The binder covered a patch of β-strands, bordered by helices and loops, on a DUF4189 domain-containing protein from Nostocales. The surface mixed aromatic side chains with polar and charged ones. Every structure described here was computed, and every gain, loss or tie is an estimate rather than a measurement.

Target sequence: MLANTLQKTLLATATVLATLPGLTQVAQAQSRDVFGAIAYSQSTGVYTSVTASSRQEAERRALAHCQRKSRAGDCSVPVWFKNAWGALAVGSNGAYGSGWGYDTNNPRRGRTIAGQYAVQTCRQYGGVNCRVVHTREARY

Starting binder, 74 residues: NERLSKMTESDLRRLARIVLGDVSEAEFQSFKRNVRQFVYVEGSSLTAESVRKMLKHMYGDFDEEEALRYLESL

This is the structural model for those sequences.
């Protein structure tokens, strides 16, 4: 009886415990989308990448960073991705390719998938000795 | 599913309209690139359902039942 009364009184204390790290952690368990983009200047070889809470912002910021870093007028955004990896591959002859990948059960496999597609796309565009030069993860 | 692995540009424009609605040429080219990448990566595991799941992952909400029916009709 007394223990039950104290437990009900501690229920009010448990309300105070709602501010404890455990309850805060439960509130922070919500997932959010994270977008990424890779920008590239073929004339300079400069690449940049960003993540953001929207696709448009990720693409805009990646492009702007590329423009500032390269000082070139040929920056583009060959790839955007969401909750995934992105990759850029470049050939020794200046051709390039990009790709994205994810694996819900093994996130590290997403990086490999992105890289494989980037290299194959680079080869499809006539790249010689294509290799991955950059990867970026968009994950919350 | 060999037809899924060989979707024509017309097939992809129709799929894009279901998923994205009316979009610019630039947005269509982005969509086409994403679908063709997935088709390539999925290889022998490619199914209409796997394409639907990828599209939901990338683009969020759309008429998934219509998209699946279309993909299955190819």

The binder met the target with two helices. Helix 2 ran from target Arg55, past Trp80 and Trp100 on the strands, to the target helix bearing Tyr117 and Gln120. Helix 3 lay against both tryptophans and reached target Lys82, Asn83 and Tyr102. Each design was made from the best one so far, called the template, and compared with it.

The V41W mutant was predicted to bind far more avidly than the starting binder. Valine, on helix 2, had rested against target Ile113 and Tyr117. Tryptophan kept Tyr117, reached Gly99 and Trp100, and hydrogen-bonded to Thr121. Glycine has no side chain, which probably left room for the broad indole ring. Binder Gln37 gave up its bond to the target Trp100 backbone for bonds to Thr121 and Gln124, while binder Ser30 and Asn34 lost theirs to the target tryptophans. This design became the template.

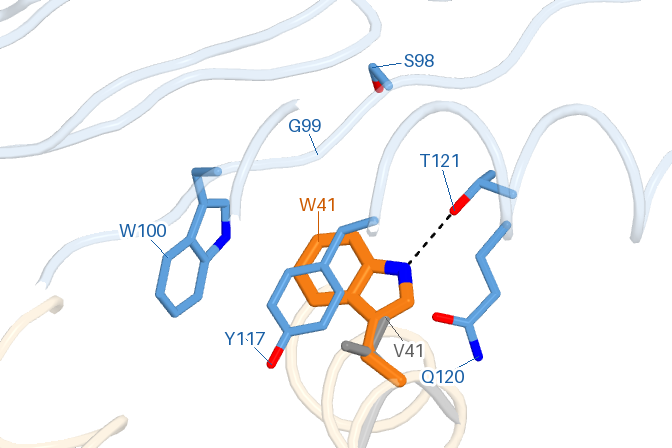
V41W near target Gly99, Trp100, Tyr117 and Thr121, with the old binder laid onto the new pose, the old side chain gray, the new one orange and target residues blue. These views use one predicted model apiece and draw its polar contacts as dashes; some don't hold up in repeat predictions, and the text doesn't count them.

For E27D, M54Q and K56L together, the prediction was that binding went down. Shortening binder Glu27 to aspartate broke its salt bridge with target Arg55. Gln54 still lay against target Trp100, though it was more polar than methionine, and position 56 only grazed target Lys82 either way. The lost bridge was a plausible cause, but it was not tested alone.

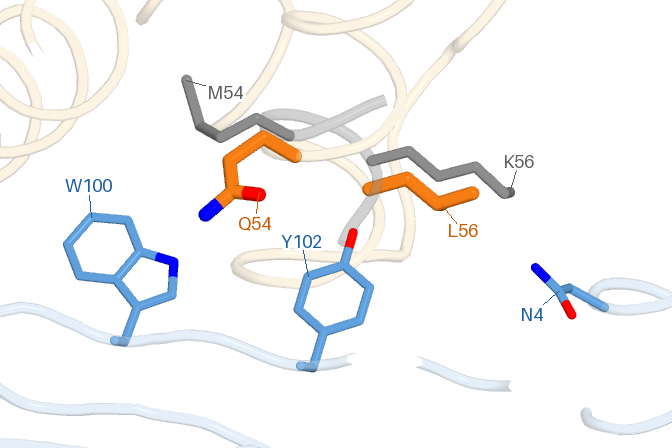
M54Q and K56L with target Asn4, Trp100 and Tyr102.

Relative to the template, K56R made the modelled interaction neither stronger nor weaker. Both basic side chains, on helix 3, made only glancing contact with target Lys82, so the swap altered little. Lysine stayed.

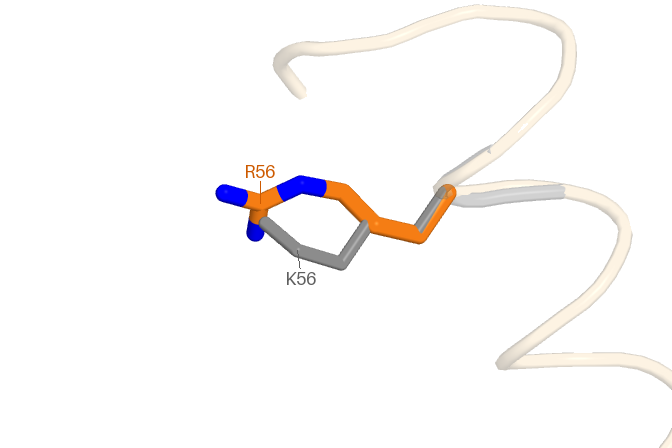
K56R, with no target residue near enough to be drawn.

With Q37M, F38H and Y40F, the predicted complex seemed much more loosely bound. Met37 settled against target Gly99, Trp100 and Tyr117 but lacked glutamine's bonds to Thr121 and Gln124. His38 lost the phenylalanine's contact with target Trp100, and Phe40 kept Gln120 but not Gln124. Binder Trp41 also lost Gly99, Trp100 and Thr121, suggesting that methionine had competed for its space, although the three changes could not be separated.

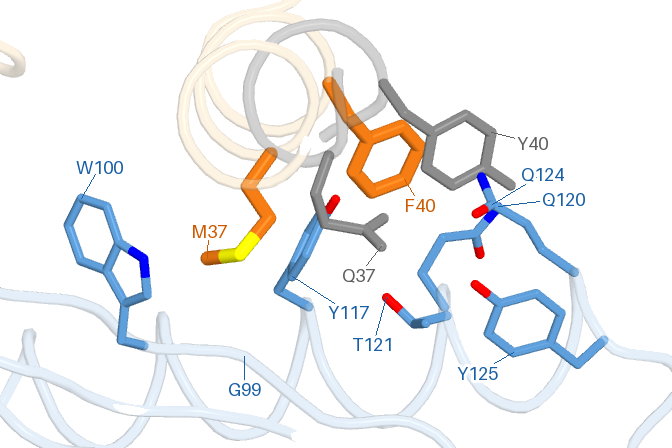
Q37M and Y40F among target Trp100, Tyr117, Gln120, Thr121 and Gln124.

The W41N mutant was expected to bind less avidly than the template. Asparagine only brushed target Tyr117, leaving Gly99, Trp100 and Thr121 out of reach, and binder Gln37 lost its bonds to Thr121 and Gln124. Binder Ser30 and Asn34 regained their original hydrogen bonds, evidently without making up the difference. A small hydrogen-bond donor seemed a poor substitute for the indole.

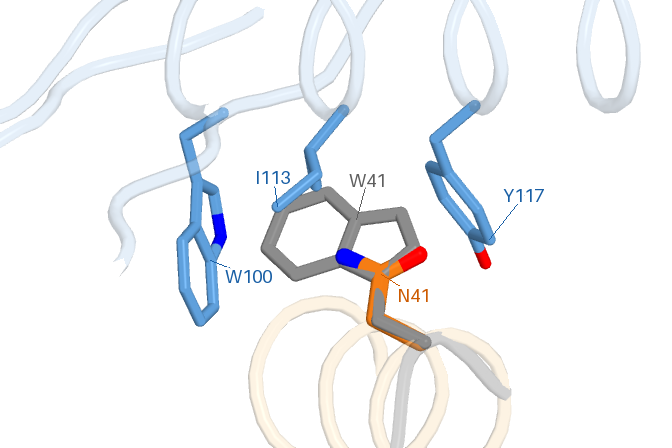
W41N beside target Trp100, Ile113 and Tyr117, with the old binder laid onto the new pose.

The computed call for E27W, Q37H and M54I was that binding fell sharply. The binder could not be placed reliably, so its new contacts were unknown. The changes had replaced the acid paired with target Arg55, the amide bonded to Thr121 and Gln124, and a flexible side chain on Trp100. Any of these could have mattered.

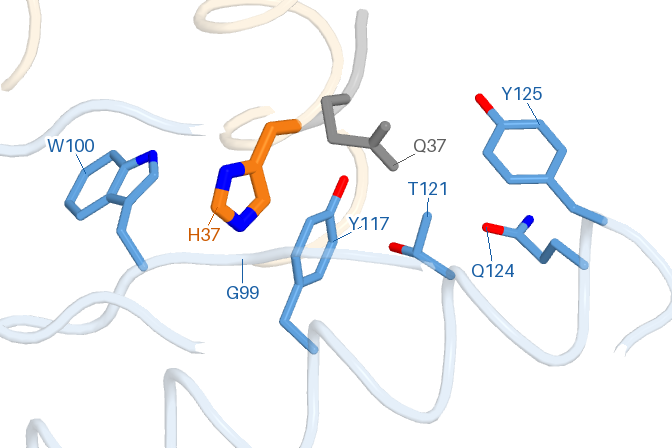
Q37H near target Trp100, Tyr117, Thr121 and Gln124.

G60L made the predicted interaction much weaker. Binder Gly60, in the loop after helix 3, had sat at the fringe of target Lys82. Leucine added only a faint contact with target Asp33, yet the binder shifted on the target. The contacts did not explain the loss; perhaps the loop needed a backbone conformation that glycine adopts more easily.

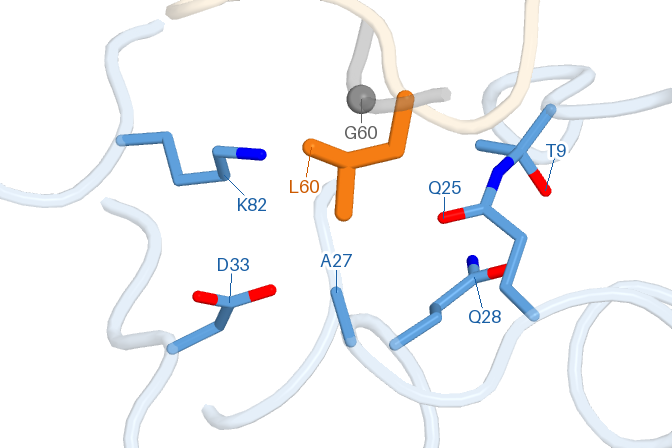
G60L near target Asp33 and Lys82, with the old binder laid onto the new pose.

With E42Q, the modelled complex seemed more tightly bound. Glutamate, on helix 2, had hydrogen-bonded to target Tyr117, whereas glutamine scarcely reached it, so the contacts did not account for the gain. Removing a charge from the edge of an aromatic patch may have helped. The change was carried forward.

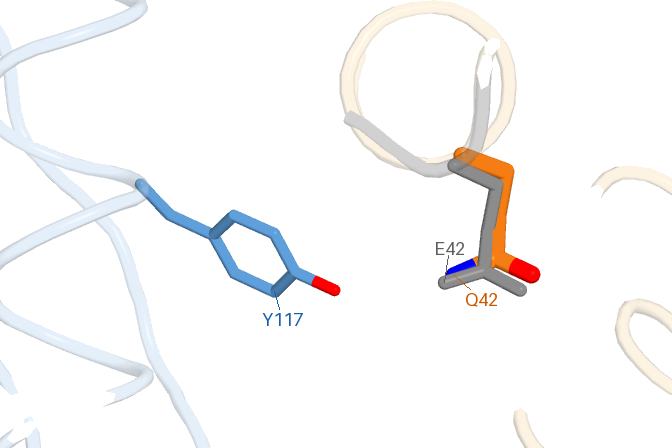
E42Q beside target Tyr117.

The mutant combining S24P, S30D and D61K was predicted to bind more avidly than the template. Binder Ser30 had hydrogen-bonded to target Arg55. Aspartate made that a salt bridge and added a bond to Trp80, despite lying near the like charge of target Glu59. Binder Trp41 also gained a bond to the target Tyr117 backbone. Loop positions 24 and 61 had no lasting target contact before or after, making Asp30 the likeliest, though unproven, contributor. All three changes entered the template.

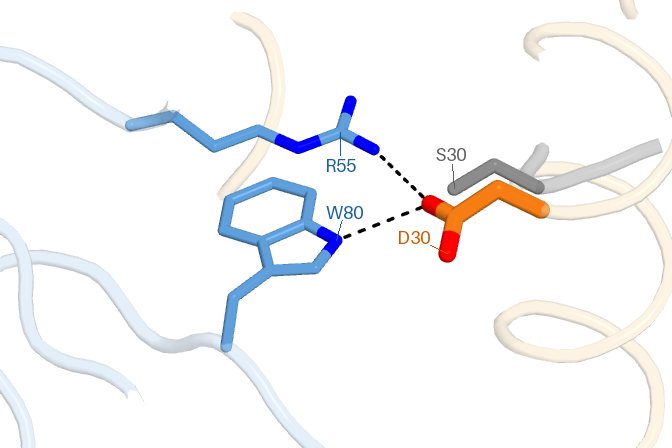
S30D with target Arg55 and Trp80.

For F38V, predicted binding was far down. Binder Phe38 had packed against target Trp100, which the short, branched valine hardly reached. Bonds from binder Trp41 and Gln42 to target Tyr117 also disappeared, the latter having formed in the current template. The phenyl ring probably both covered Trp100 and helped seat its neighbors on helix 2.

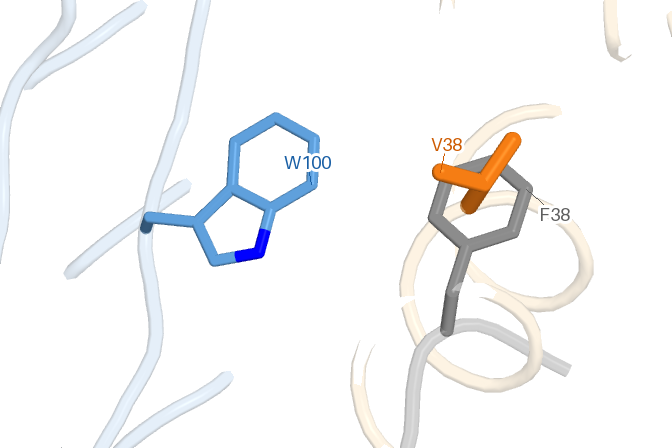
F38V beside target Trp100.

Relative to the template, Y40E, W41F and H57I made the computed interaction far weaker. No dependable placement emerged. The design had given up the tyrosine lying on target Gln120 and Gln124, the indole bonded to Thr121, and the histidine contacting Lys82, Asn83 and Tyr102. With both helices altered, no single change could be blamed.

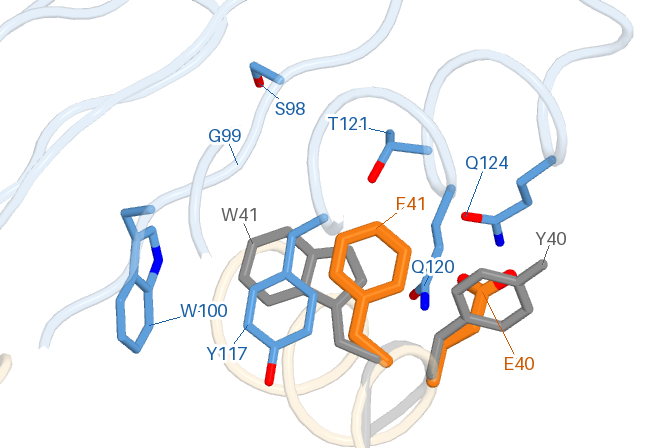
W41F and Y40E, laid onto the template's pose, near target Trp100, Tyr117, Gln120 and Gln124.

With W41Y, H57V and M58G, the predicted complex seemed far more loosely bound, and its arrangement was too uncertain to read. Tyrosine offered a smaller ring than tryptophan, and valine lacked histidine's polar ring. Glycine removed the methionine that had spanned target Trp80 and Trp100, and may also have loosened helix 3.

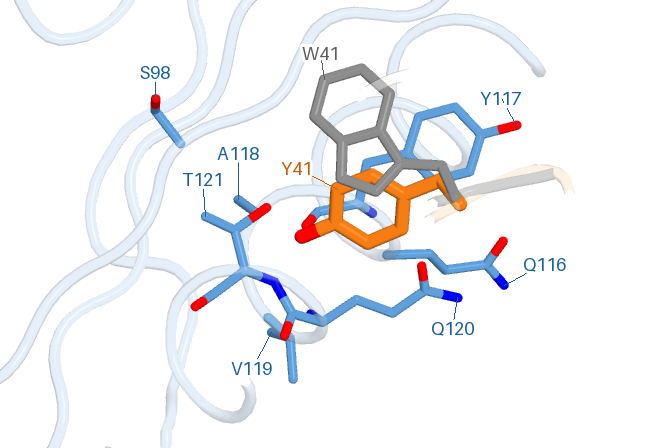
W41Y, laid onto the template's pose, near target Tyr117, Gln120 and Thr121.

The Y40Q mutant was expected to bind about as well as the template. The tyrosine's packing on target Gln120 and Gln124 gave way to a hydrogen bond from the binder backbone to Gln120, and binder Trp41 lost its bond to the target Tyr117 backbone. Facing polar side chains, position 40 apparently did not require a ring. The template kept tyrosine.

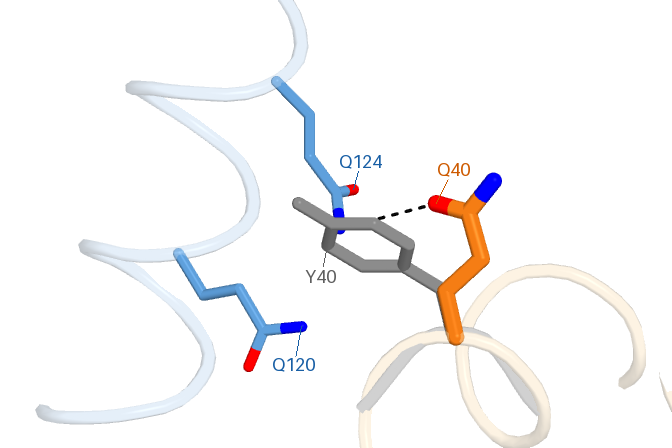
Y40Q with target Gln120 and Gln124.

The prediction for Y40F, M54R and Y59Q was that binding dropped steeply. Phe40 preserved the tyrosine's packing, and Arg54 stayed on target Trp100 while adding a bond to its backbone. Binder Gln59, however, lost the tyrosine's contact with target Trp80, and binder Asp30 and Asn34 lost their bonds to Trp80 and Trp100. Uncovering Trp80 or putting a charge against Trp100 could each have been costly.

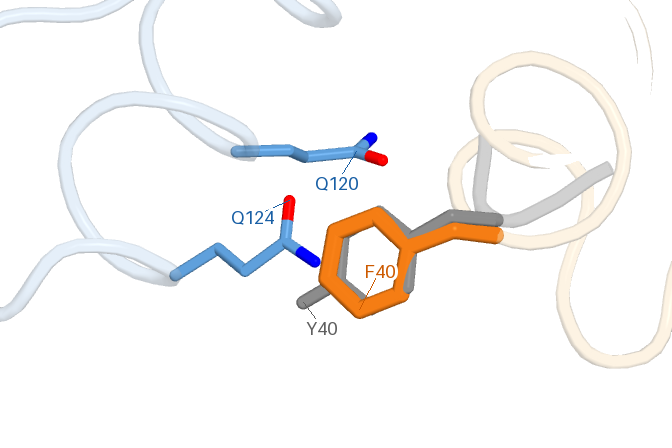
Y40F with target Gln120 and Gln124.

W41F alone made the modelled interaction much weaker. Phenylalanine lay against target Tyr117 and Gln120 but no longer reached Gly99 or Trp100, and had no ring NH to donate. The binder shifted, and its Gln37 lost the bonds to target Thr121 and Gln124. Taken with valine and asparagine, this suggested that the site favored tryptophan's combination of size and hydrogen bonding.

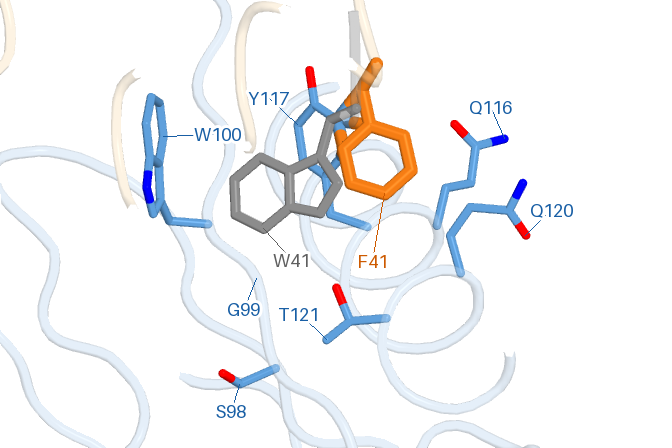
W41F among target Gly99, Trp100, Tyr117, Gln120 and Thr121.

With D30N, the computed complex seemed more loosely bound. Asparagine kept the bond to target Trp80 but lost the salt bridge to Arg55, and farther along helix 2, binder Gln37 and Trp41 lost hydrogen bonds. Since the two side chains are nearly the same shape, the charge appeared to be worth more than any repulsion from target Glu59.

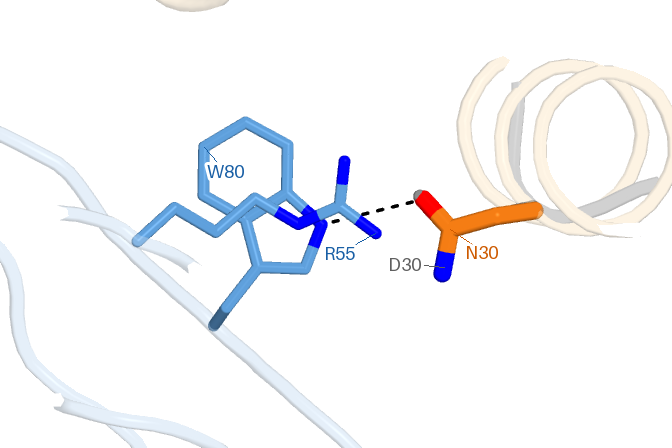
D30N with target Arg55 and Trp80.

The H57L mutant was predicted to bind less avidly than the template. Histidine, on helix 3, had bonded to the backbone of target Lys82 and Asn83 and packed against Asn83 and Tyr102. Leucine kept Tyr102 and touched Trp100 but made none of those bonds, while binder Asn34 and Phe38 lost contact with Trp100. The exposed target backbone probably favored a polar partner.

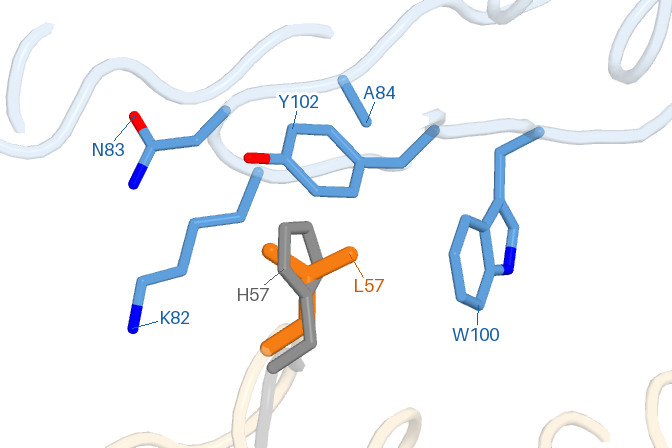
H57L among target Lys82, Asn83, Trp100 and Tyr102.

For E27Q, W41F and K53Q, the computed call was that binding was far down, with no trustworthy binding geometry. The design neutralized an acid paired with target Arg55 and replaced a lysine at the fringe of Tyr102. W41F had already been very costly alone, so little could be learned about the other changes.

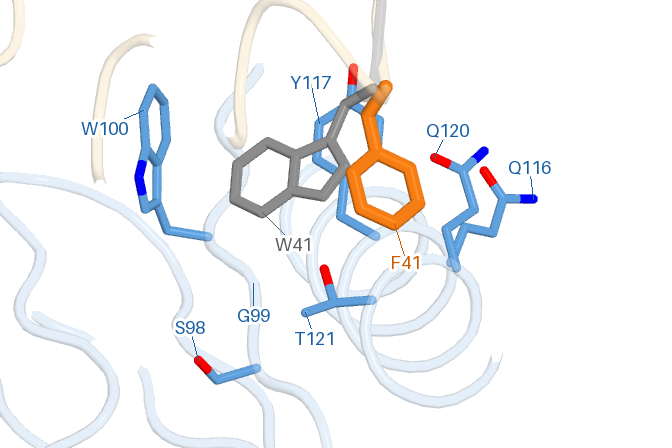
W41F, laid onto the template's pose, near target Gly99, Trp100, Tyr117 and Thr121.

Relative to the template, Y40T, M54F and M58N made the predicted interaction far weaker. The binder's position was unresolved. Both methionines had lain on target Trp100, with Met58 also covering Trp80, and a rigid ring and a short amide may have fitted there poorly. Threonine, which is less suited to helices, could also have contributed.

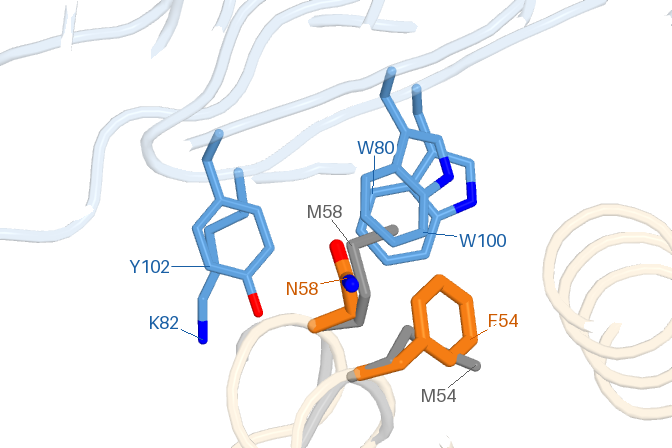
M58N and M54F, laid onto the template's pose, near target Trp80, Lys82, Trp100 and Tyr102.

The best design overall carried S24P, S30D, V41W, E42Q and D61K. It was predicted to bind far more strongly than the starting binder, with a confidently modelled interface.

Final binder: NERLSKMTESDLRRLARIVLGDVPEAEFQDFKRNVRQFVYWQGSSLTAESVRKMLKHMYGKFDEEEALRYLESL

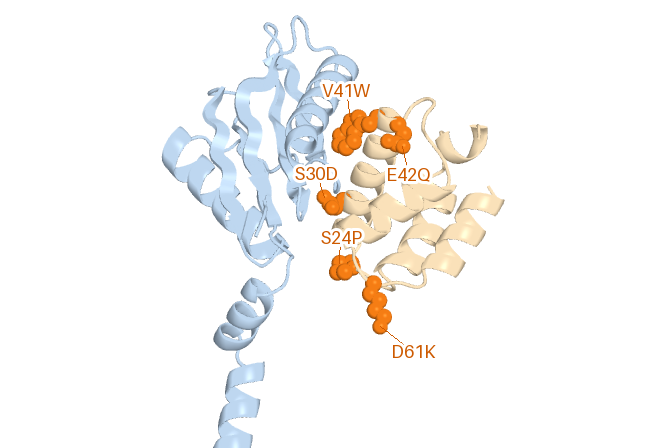
The whole final complex, with the target pale blue, the binder pale orange and the side chains that differ from the start shown as orange spheres.

Above all, the predictions favored tryptophan at binder position 41, packed against target Gly99, Trp100 and Tyr117 and bonded to Thr121, with Phe38 also covering Trp100. They favored an acid at position 30 facing target Arg55, histidine at 57 against the backbone of target Lys82 and Asn83, neutral glutamine over glutamate at 42, and glycine at 60. Binder Glu27, Gln37, Met54, Met58 and Tyr59 also looked worth keeping, for the salt bridge, the hydrogen bonds and the cover they gave the target tryptophans, though they were only changed in combinations. Position 40 tolerated glutamine, and position 56 arginine. The changes to avoid, on these predictions, were smaller side chains at 38 or 41, loss of the charge at 30, and leucine at 57 or 60.